Mutating a minibinder against a PsbP C-terminal domain-containing protein

The starting design is a helical minibinder of 94 residues. It lays its first helix across the strands, loops and a helix of its target, a PsbP C-terminal domain-containing protein from Flavobacteriaceae, while its second helix meets that same target helix.

Target sequence: MKPEMKTIITALFLTLFCSLASKAQTNMVYGEMHSIFLETPKDWVRATHQQLPYFIKPDKSDVSEDTYMYVYGLDYSFQPEADEWIEANNISMVEAFPDIKIESLNLKFDNIVNEGYLTGNYTIVTYEYPNKKKEALLAIECRNTIATVVLAAKDAAEFDSYLNAFIELVESLKILNTVLKEE

Starting design: MSSKSIEELLSEIKLASLKRGLIYWQYVEIKKKLKEAGMSEEEAAKKVTELVRKASRKLDPSDQESLFAAAFELAEEKGLDLDKLAEQVKLMVR

Predicted starting complex, target first:
């Protein structure tokens, strides 16, 4: 193979890699004890230039203000329990919205296992509000963090249509123990 | 058009997230103290449920939620990062 042909093939391969990398929307959510890396799901876009929280909407016109996803981490000085975290917050939700419908959502995520910063435990509930808004709240248990992922939709039909995007987002998560050294 | 701006929505999301963090912290700390006083897991869970519910209804200066609200108000006044404020408030109340 002539040197010019190797150079052309190498350049073409690098161009393909750069093109693929430029389409990946790798994002980071961080706090004192966590870093969460994730990919924006297909047909969704960042709705803000702010780094935190990670906040996205469907990439189309006329999206309801009630329609979005976000990721947020909450650090604790102890190891949190996802089931207990959800239960404590459900108490508050029922108090704020006495008629709220709360249901378990059973999804399997092979990427959330007892390894590294993850404990392997997670809990998902849905909230259906009196005004028809529907949300999923996922709590992912880490050694010193609850990583939360929320899907909000204007109603149950829209919620169902975006559940696959929520799954894609959760499947993209990589969560690490990091300590921000800032005074 | 009477819709929320993105900035308003983000502020509400940040506040809701920080409140969730504080609610769970209160739940854990109160339940821990009740169990140390000799309550069973079931008894402590029932009692802490009532206390967390009561705290969620009211802004009381003695409540951790009231302290969080005051800290949030100060952070907005000083232009502080809400994520860092949440960590600082967590550290102040332990």
């Amino acid at each position: 193979m002539k040197p010019e042909m190797k150079t052309i093939i190498t350049a073409l391969f690098l161009t393909l890699f750069c093109s693929l990398a430029s389409k990946a929307q790798t994002n980071m959510v961080y706090g004192e004890m966590h870093s969460i890396f994730l990919e924006t799901p297909k047909d969704w876009v960042r709705a803000t230039h702010q780094q935190l929280p990670y906040f996205i909407k469907p990439d189309k016109s006329d999206v309801s203000e009630d329609t979005y996803m976000y990721v947020y981490g909450l650090d604790y000085s102890f190891q949190p329990e996802a089931d207990e975290w959800i239960e404590a917050n459900n108490i508050s939700m029922v108090e704020a919205f006495p008629d709220i419908k709360i249901e378990s959502l059973n999804l399997k995520f092979d990427n959330i296992v007892n390894e590294g910063y993850l404990t392997g435990n997670y809990t998902i509930v849905t909230y259906e509000y009196p005004n028809k808004k529907k949300e999923a709240l996922l709590a992912i248990e880490c050694r010193n963090t609850i990583a939360t992922v929320v899907l909000a939709a204007k109603d149950a039909a829209e919620f169902d249509s975006y559940l696959n995007a929520f799954i894609e987002l959760v499947e993209s998560l990589k969560i690490l123990n990091t300590v921000l050294k800032e005074e | 058009m009477s819709s929320k701006s993105i900035e308003e929505l983000l502020s509400e999301i940040k506040l809701a997230s920080l409140k969730r963090g504080l609610i769970y912290w209160q739940y854990v700390e109160i339940k821990k103290k009740l169990k140390e006083a000799g309550m069973s897991e079931e008894e402590a869970a029932k009692k802490v449920t009532e206390l967390v519910r009561k705290a969620s209804r009211k802004l009381d200066p003695s409540d951790q939620e009231s302290l969080f609200a005051a800290a949030f108000e100060l952070a907005e006044e000083k232009g502080l990062d809400l994520d860092k404020l949440a960590e600082q408030v967590k550290l102040m109340v332990r």

The binder's Ile6, Leu9, Leu10 and Ile13 gather around target Phe55. Further along, Arg20 reaches target Tyr70 and Trp85, and Tyr24 lies against target Tyr76 and Phe78. Every structure and binding change here is computed, and none is measured. Each candidate is made from, and compared with, the best design so far, called the reference.

Binder Ile13 rests on target Phe55, Tyr68 and Tyr70, while Arg94 has no lasting contact. What verdict describes the predicted binding consequence of Ile13Tyr+Arg94Leu? Decline, and a large one. Tyr13 keeps the same partners and Leu94 finds none, but binder Ile6 and Leu9 lose target Phe55. The larger ring may push its neighbours away, though the pair does not isolate it.

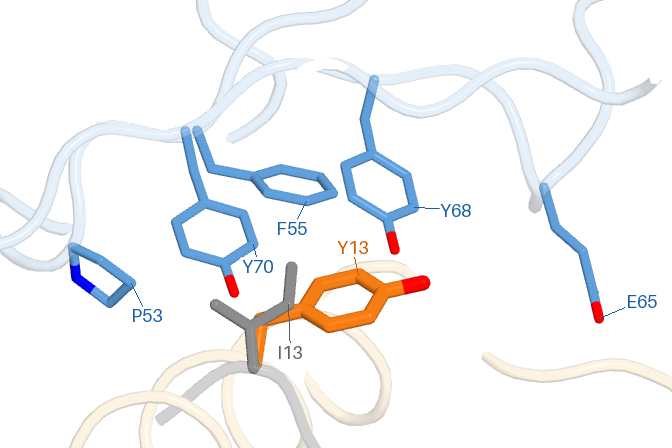
Ile13Tyr by target Phe55, Tyr68 and Tyr70, with the old side chain gray, the new one orange and target residues blue. These views use one predicted model apiece and draw its polar contacts as dashes; the text counts only contacts that most of the models share.

Binder Lys90, in the fourth helix, has no steady partner on the target. Lys90Arg: keep or toss? Either, since predicted binding is about the same, so the reference stays. Arginine preserves the charge and also finds no partner, which probably explains the indifference.

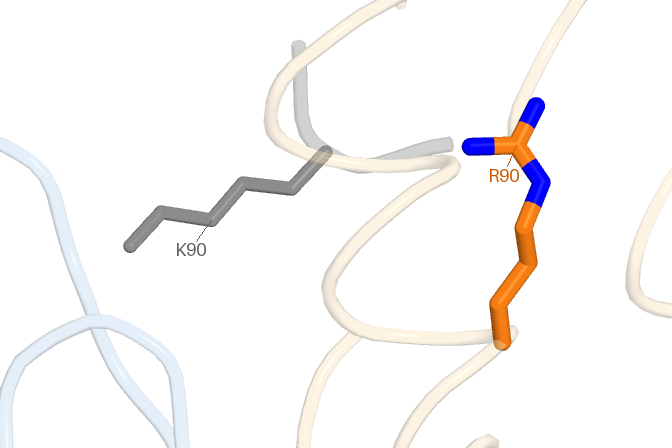
Lys90Arg, with the old binder laid onto the new pose and no target residue close enough to draw.

Binder Lys19 only grazes target Ser92. How would you characterise the impact of Lys19His on the bound state? The modelled bound state is essentially unaltered. Histidine grazes the same serine, suggesting that this peripheral position contributes little.

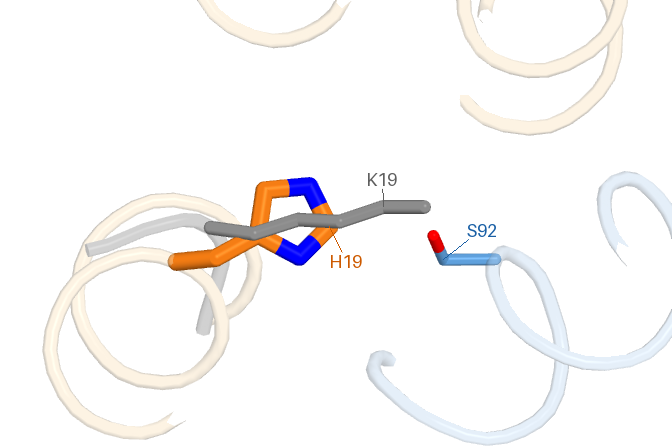
Lys19His near target Ser92, with the old binder laid onto the new pose.

Binder Arg20 hydrogen-bonds to target Tyr70 and lies against Trp85, Asn89 and Leu137. What would you predict for target engagement with Arg20His? Probably much weaker engagement. Histidine retains Trp85 and Asn89 but loses Tyr70 and Leu137. Arginine offers a long chain for packing with hydrogen-bond donors at its tip, and the shorter histidine apparently cannot span the site.

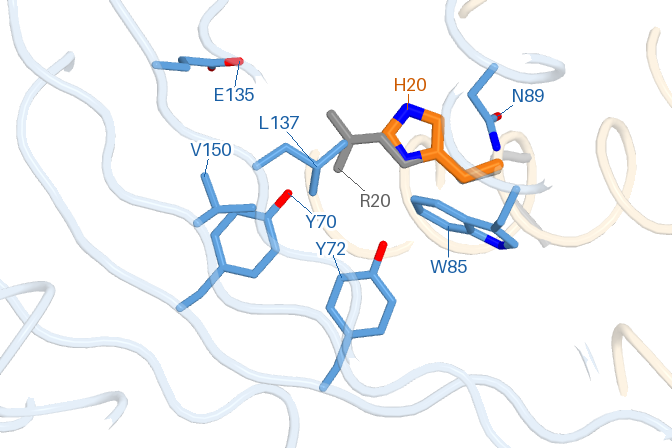
Arg20His among target Tyr70, Trp85, Asn89 and Leu137.

Binder Ser17 sits against target Tyr72, which Leu18 just brushes. How would Ser17Ile+Leu18Gln change engagement? It weakens predicted engagement. Ile17 adds target Tyr70 and Gln18 holds nothing, while binder Leu10 and Lys14 lose target Pro53. Extra bulk at position 17 may shift the helix, so a local gain can carry a cost elsewhere.

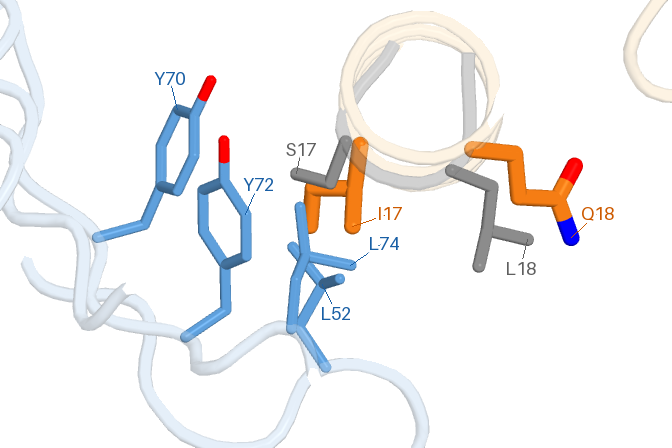
Ser17Ile+Leu18Gln beside target Tyr70, Tyr72 and Leu74.

Binder Tyr24 nestles among target Tyr76, Phe78, Pro80 and Trp85, hydrogen-bonding to Glu84 and the Glu81 backbone. Binder Arg53 forms a salt bridge with target Glu95. What is the expected effect of Tyr24Lys+Arg53Phe on binding? Decline, by a wide margin. The candidate cannot be placed reliably, so its contacts are unknown. Losing the aromatic ring, the salt bridge or both could be responsible.

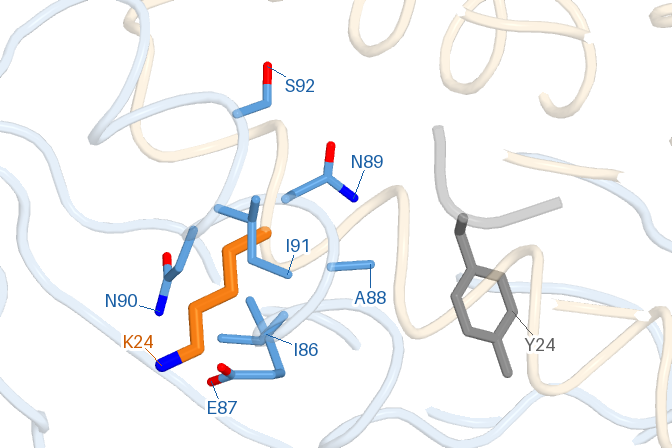
Tyr24Lys near target Ala88, Asn89 and Ser92, with the candidate laid onto the earlier design's pose.

Binder Ile13 meets target Phe55, Tyr68 and Tyr70, and Ile23 covers target Ala88, Asn89 and Ser92. Would you keep or toss Ile13Leu+Ile23Ser? Toss; predicted binding worsens greatly. Leucine retains the aromatic partners, but Ser23 scarcely reaches the target helix. Lost packing at position 23 is a plausible cause, although leucine's different branching may also matter.

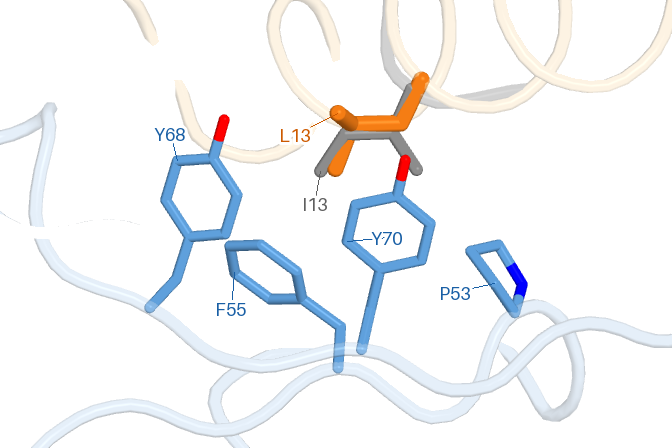
Ile13Leu against target Phe55, Tyr68 and Tyr70.

Binder Ser17 touches target Tyr72, and Thr49, in the second helix, touches target Ile91. What does Ser17Phe+Thr49Trp do to the bound state? The modelled bound state is severely destabilised, and no dependable pose emerges. Both mutations put large rings where small residues already meet the target, so crowding at either site is a reasonable guess.

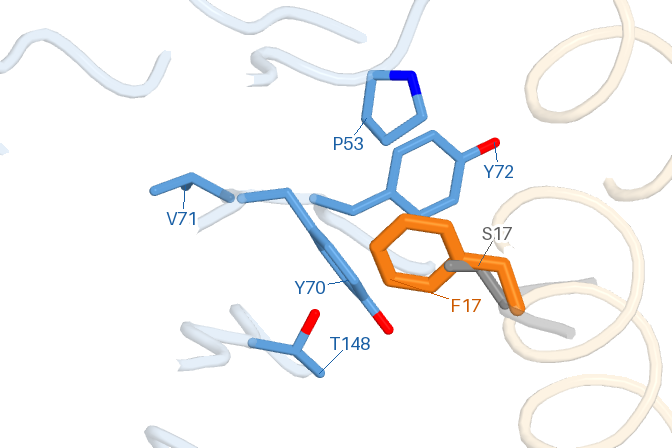
Ser17Phe near target Pro53, Tyr70 and Tyr72.

Binder Tyr24 sits between the target's Tyr76 loop and Trp85, with Tyr27 alongside on target Glu84, Ala88 and Ile91. What is your forecast for engagement with Tyr24His+Tyr27Phe? Probably far weaker engagement. The predicted pose is too uncertain to read. Histidine offers a smaller ring and phenylalanine lacks the hydroxyl, and either loss might contribute.

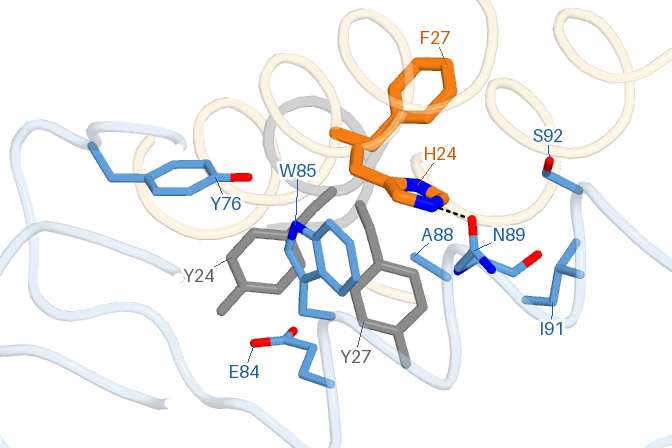
Tyr24His+Tyr27Phe with target Tyr76, Glu84, Trp85 and Ala88.

Consider binder Ile13 again, on target Phe55, Tyr68 and Tyr70. How would Ile13Trp alone change engagement? It sharply weakens computed engagement. Tryptophan hydrogen-bonds to Tyr70 and reaches target Pro53 and Tyr72, but leaves Phe55 and Tyr68. Together with the tyrosine and leucine candidates, this suggests that the patch suits isoleucine's compact shape, and that being hydrophobic is not enough.

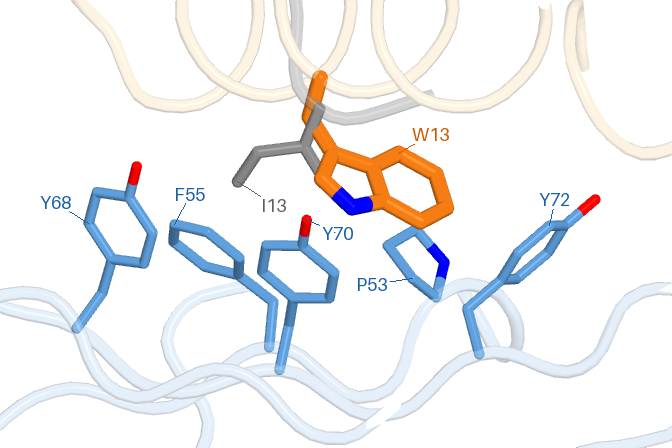
Ile13Trp among target Pro53, Phe55, Tyr68, Tyr70 and Tyr72.

Binder Ser3 skims target Glu65, while Tyr24 joins the target's rings around Phe78 and Trp85. Which verdict fits the predicted binding consequence of Ser3Ala+Tyr24Gln? Decline, a steep one, with no trustworthy pose. Lysine, histidine and glutamine at position 24 all share this result. Each comes with another mutation, but the missing tyrosine is the likely common cause.

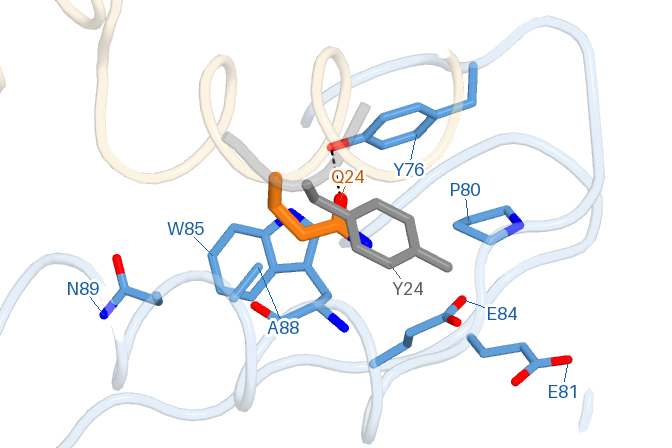
Tyr24Gln near target Tyr76, Pro80, Glu84 and Trp85.

Binder Gly21 makes a backbone hydrogen bond to target Tyr76, and Ile30 has no regular contact. Gly21Trp+Ile30Arg: keep or toss? Keep; predicted binding improves, and this candidate replaces the starting design as the reference. Trp21 lies on target Leu74 and Tyr76 and hydrogen-bonds to the Asp75 backbone, while Arg30 has no partner. The added packing is a tempting explanation, but a pair cannot tell us which mutation helps.

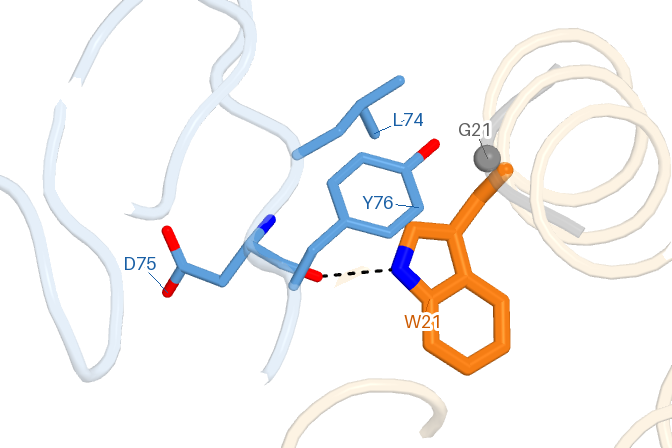
Gly21Trp beside target Leu74, Asp75 and Tyr76.

Binder Leu10 contacts target Thr48, Pro53 and Phe55, and Gln88 now leans on target Asp75 and hydrogen-bonds to its backbone. How does Leu10Ile+Gln88Ser affect the bound state? Its computed stability is about the same, and the reference stands. Ile10 gives up Thr48, and Ser88 hydrogen-bonds to target Glu32 instead. Keeping the main hydrophobic contacts while exchanging polar partners seems to come out even.

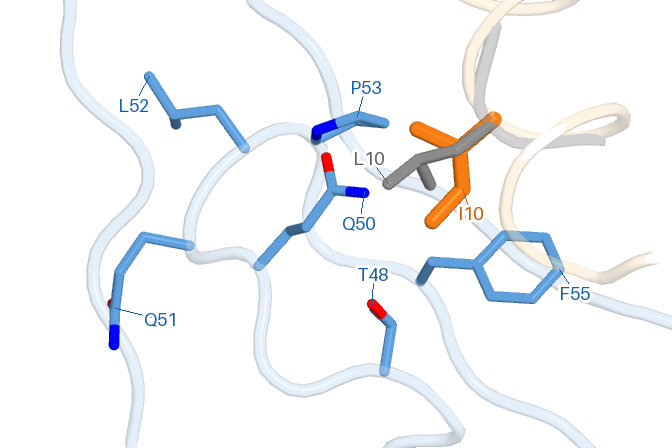
Leu10Ile by target Thr48, Pro53 and Phe55.

Neither Lys33, in the binder's first helix, nor Lys78, in its third, consistently touches the target. What do you predict for engagement with Lys33Ala+Lys78Tyr? Probably stronger engagement, and this becomes the reference. Neither new residue gains a partner, so direct contacts do not explain it. Binder Ser56 adds contacts with target Glu95 and the Ser92 backbone, perhaps reflecting a subtle change in seating.

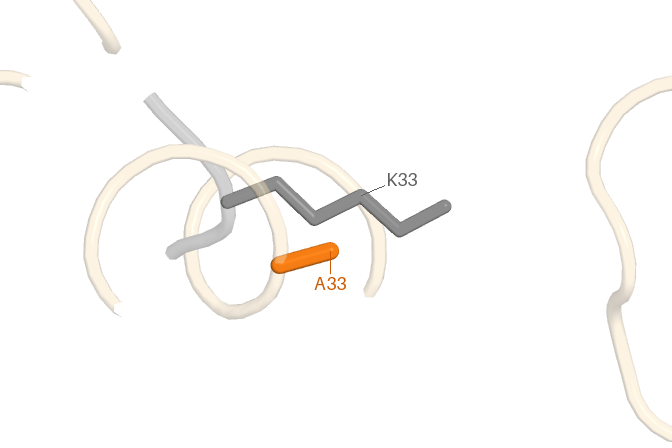
Lys33Ala, with no target residue close enough to draw.

Binder Lys19 brushes target Ser92 and Ala96, and Ile23 rests on target Ala88 and Ser92. How would Lys19Thr+Ile23Leu alter engagement? It weakens modelled engagement. Thr19 has no lasting contact, Leu23 only skims the surface, and binder Ser56 loses its hydrogen bonds to Ser92. Serine also packs poorly at position 23, so isoleucine may fit best, though neither replacement is tested alone.

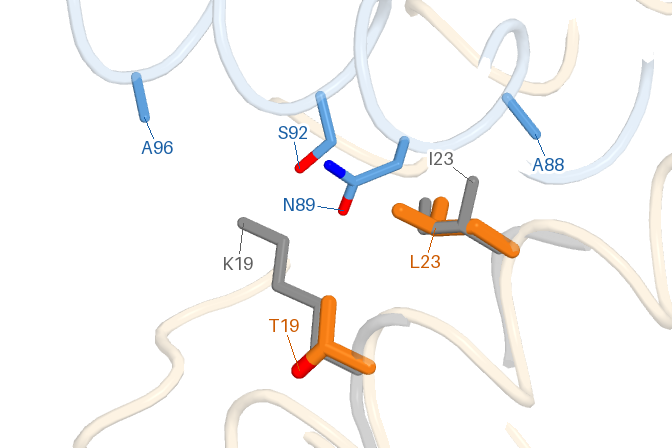
Lys19Thr+Ile23Leu facing target Ala88, Asn89, Ser92 and Ala96.

Binder Trp21 lies on target Tyr76, bonds to it through its own backbone, and hydrogen-bonds to the target's Asp75 backbone. What does Trp21Gly do to predicted binding? Improvement, which makes this the reference. Glycine keeps the bond to Tyr76, and binder Arg20 and Ile23 recover contacts with target Asn89. Removing the ring may let the helix settle better. Since tryptophan is a liability in this background, the earlier gain may have come from Ile30Arg.

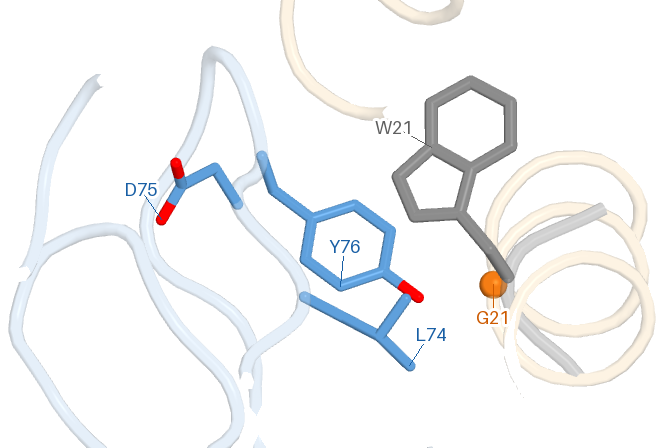
Trp21Gly beside target Leu74, Asp75 and Tyr76.

Binder Ala45 has no steady contact, whereas Ser56 hydrogen-bonds to target Ser92 and touches Glu95. Is Ala45Glu+Ser56Ala one to keep or toss? Either; expected binding hardly moves, and the reference is retained. Glu45 finds no partner, and Ala56 still meets both target residues without the hydrogen bonds. Those bonds may be worth little, since exposed hydroxyls can also bond to water.

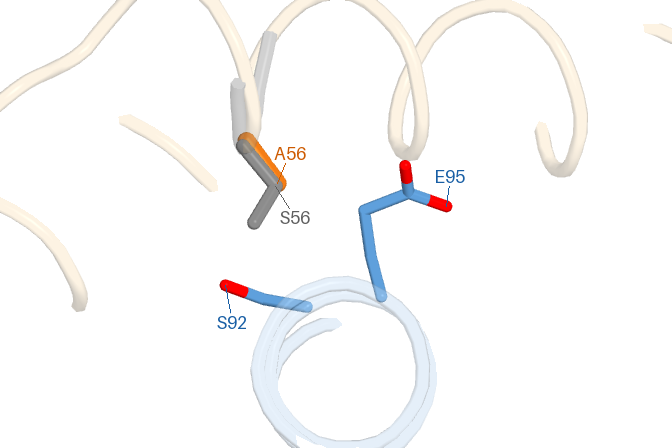
Ser56Ala next to target Ser92 and Glu95.

Binder Leu9 lies on target Phe55 and Tyr68, and Tyr27 on target Glu84 and Ala88. How would you describe the bound state after Leu9Met+Tyr27Arg? Its predicted stability is essentially unaltered, so neither mutation is carried forward. Met9 keeps both rings and adds target Glu65, while Arg27 forms salt bridges with target Glu84 and Glu87. Binder Ile23, however, loses target Ala88 and Asn89, which may offset the gains.

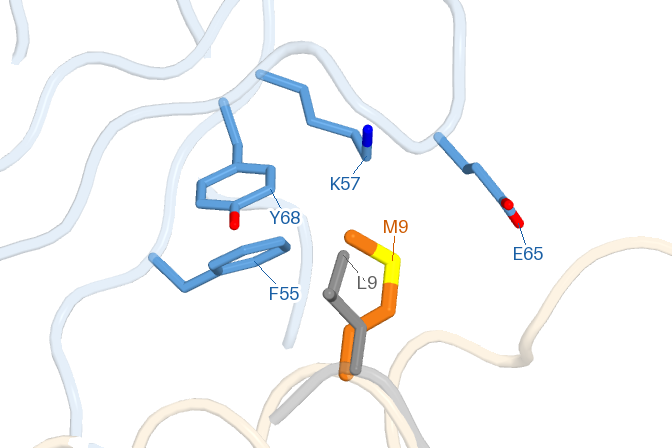
Leu9Met by target Phe55, Glu65 and Tyr68.

The best design overall is the starting sequence with Ile30Arg+Lys33Ala+Lys78Tyr, position 21 having returned to glycine. It is predicted to bind far better than the start.

Final design: MSSKSIEELLSEIKLASLKRGLIYWQYVERKKALKEAGMSEEEAAKKVTELVRKASRKLDPSDQESLFAAAFELAEEYGLDLDKLAEQVKLMVR

None of the three new side chains steadily touches the target, so their effect is presumably indirect. The confidently modelled interface now includes the binder's far end: Gln88 and Leu91 meet the target from Asp75 to Ser77, and Arg94 forms a salt bridge with target Glu32.

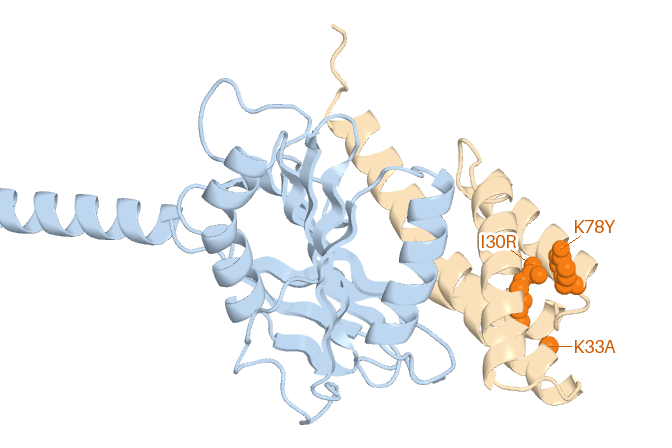
The final complex, with the target pale blue, the binder pale orange and side chains that differ from the start as orange spheres.

So what does this target want from a binder? The predictions favor a helix carrying a compact isoleucine at 13 for the aromatic patch around target Phe55, a long arginine at 20 to reach target Tyr70 and Leu137, and a tyrosine at 24 between target Tyr76 and Trp85. Isoleucine at 23 appears to suit the target helix, although the evidence for 23 and 24 comes from paired mutations.

Around that core, the predictions favor hydrophobic side chains at binder positions 9 and 10, glycine at 21, and probably a small residue at 17, with serine or alanine both tolerated at 56. They argue against large rings at 13, 17 or 21, against shortening Arg20, and against giving up Tyr24. With those positions preserved, they favor exploring mutations away from the contact surface.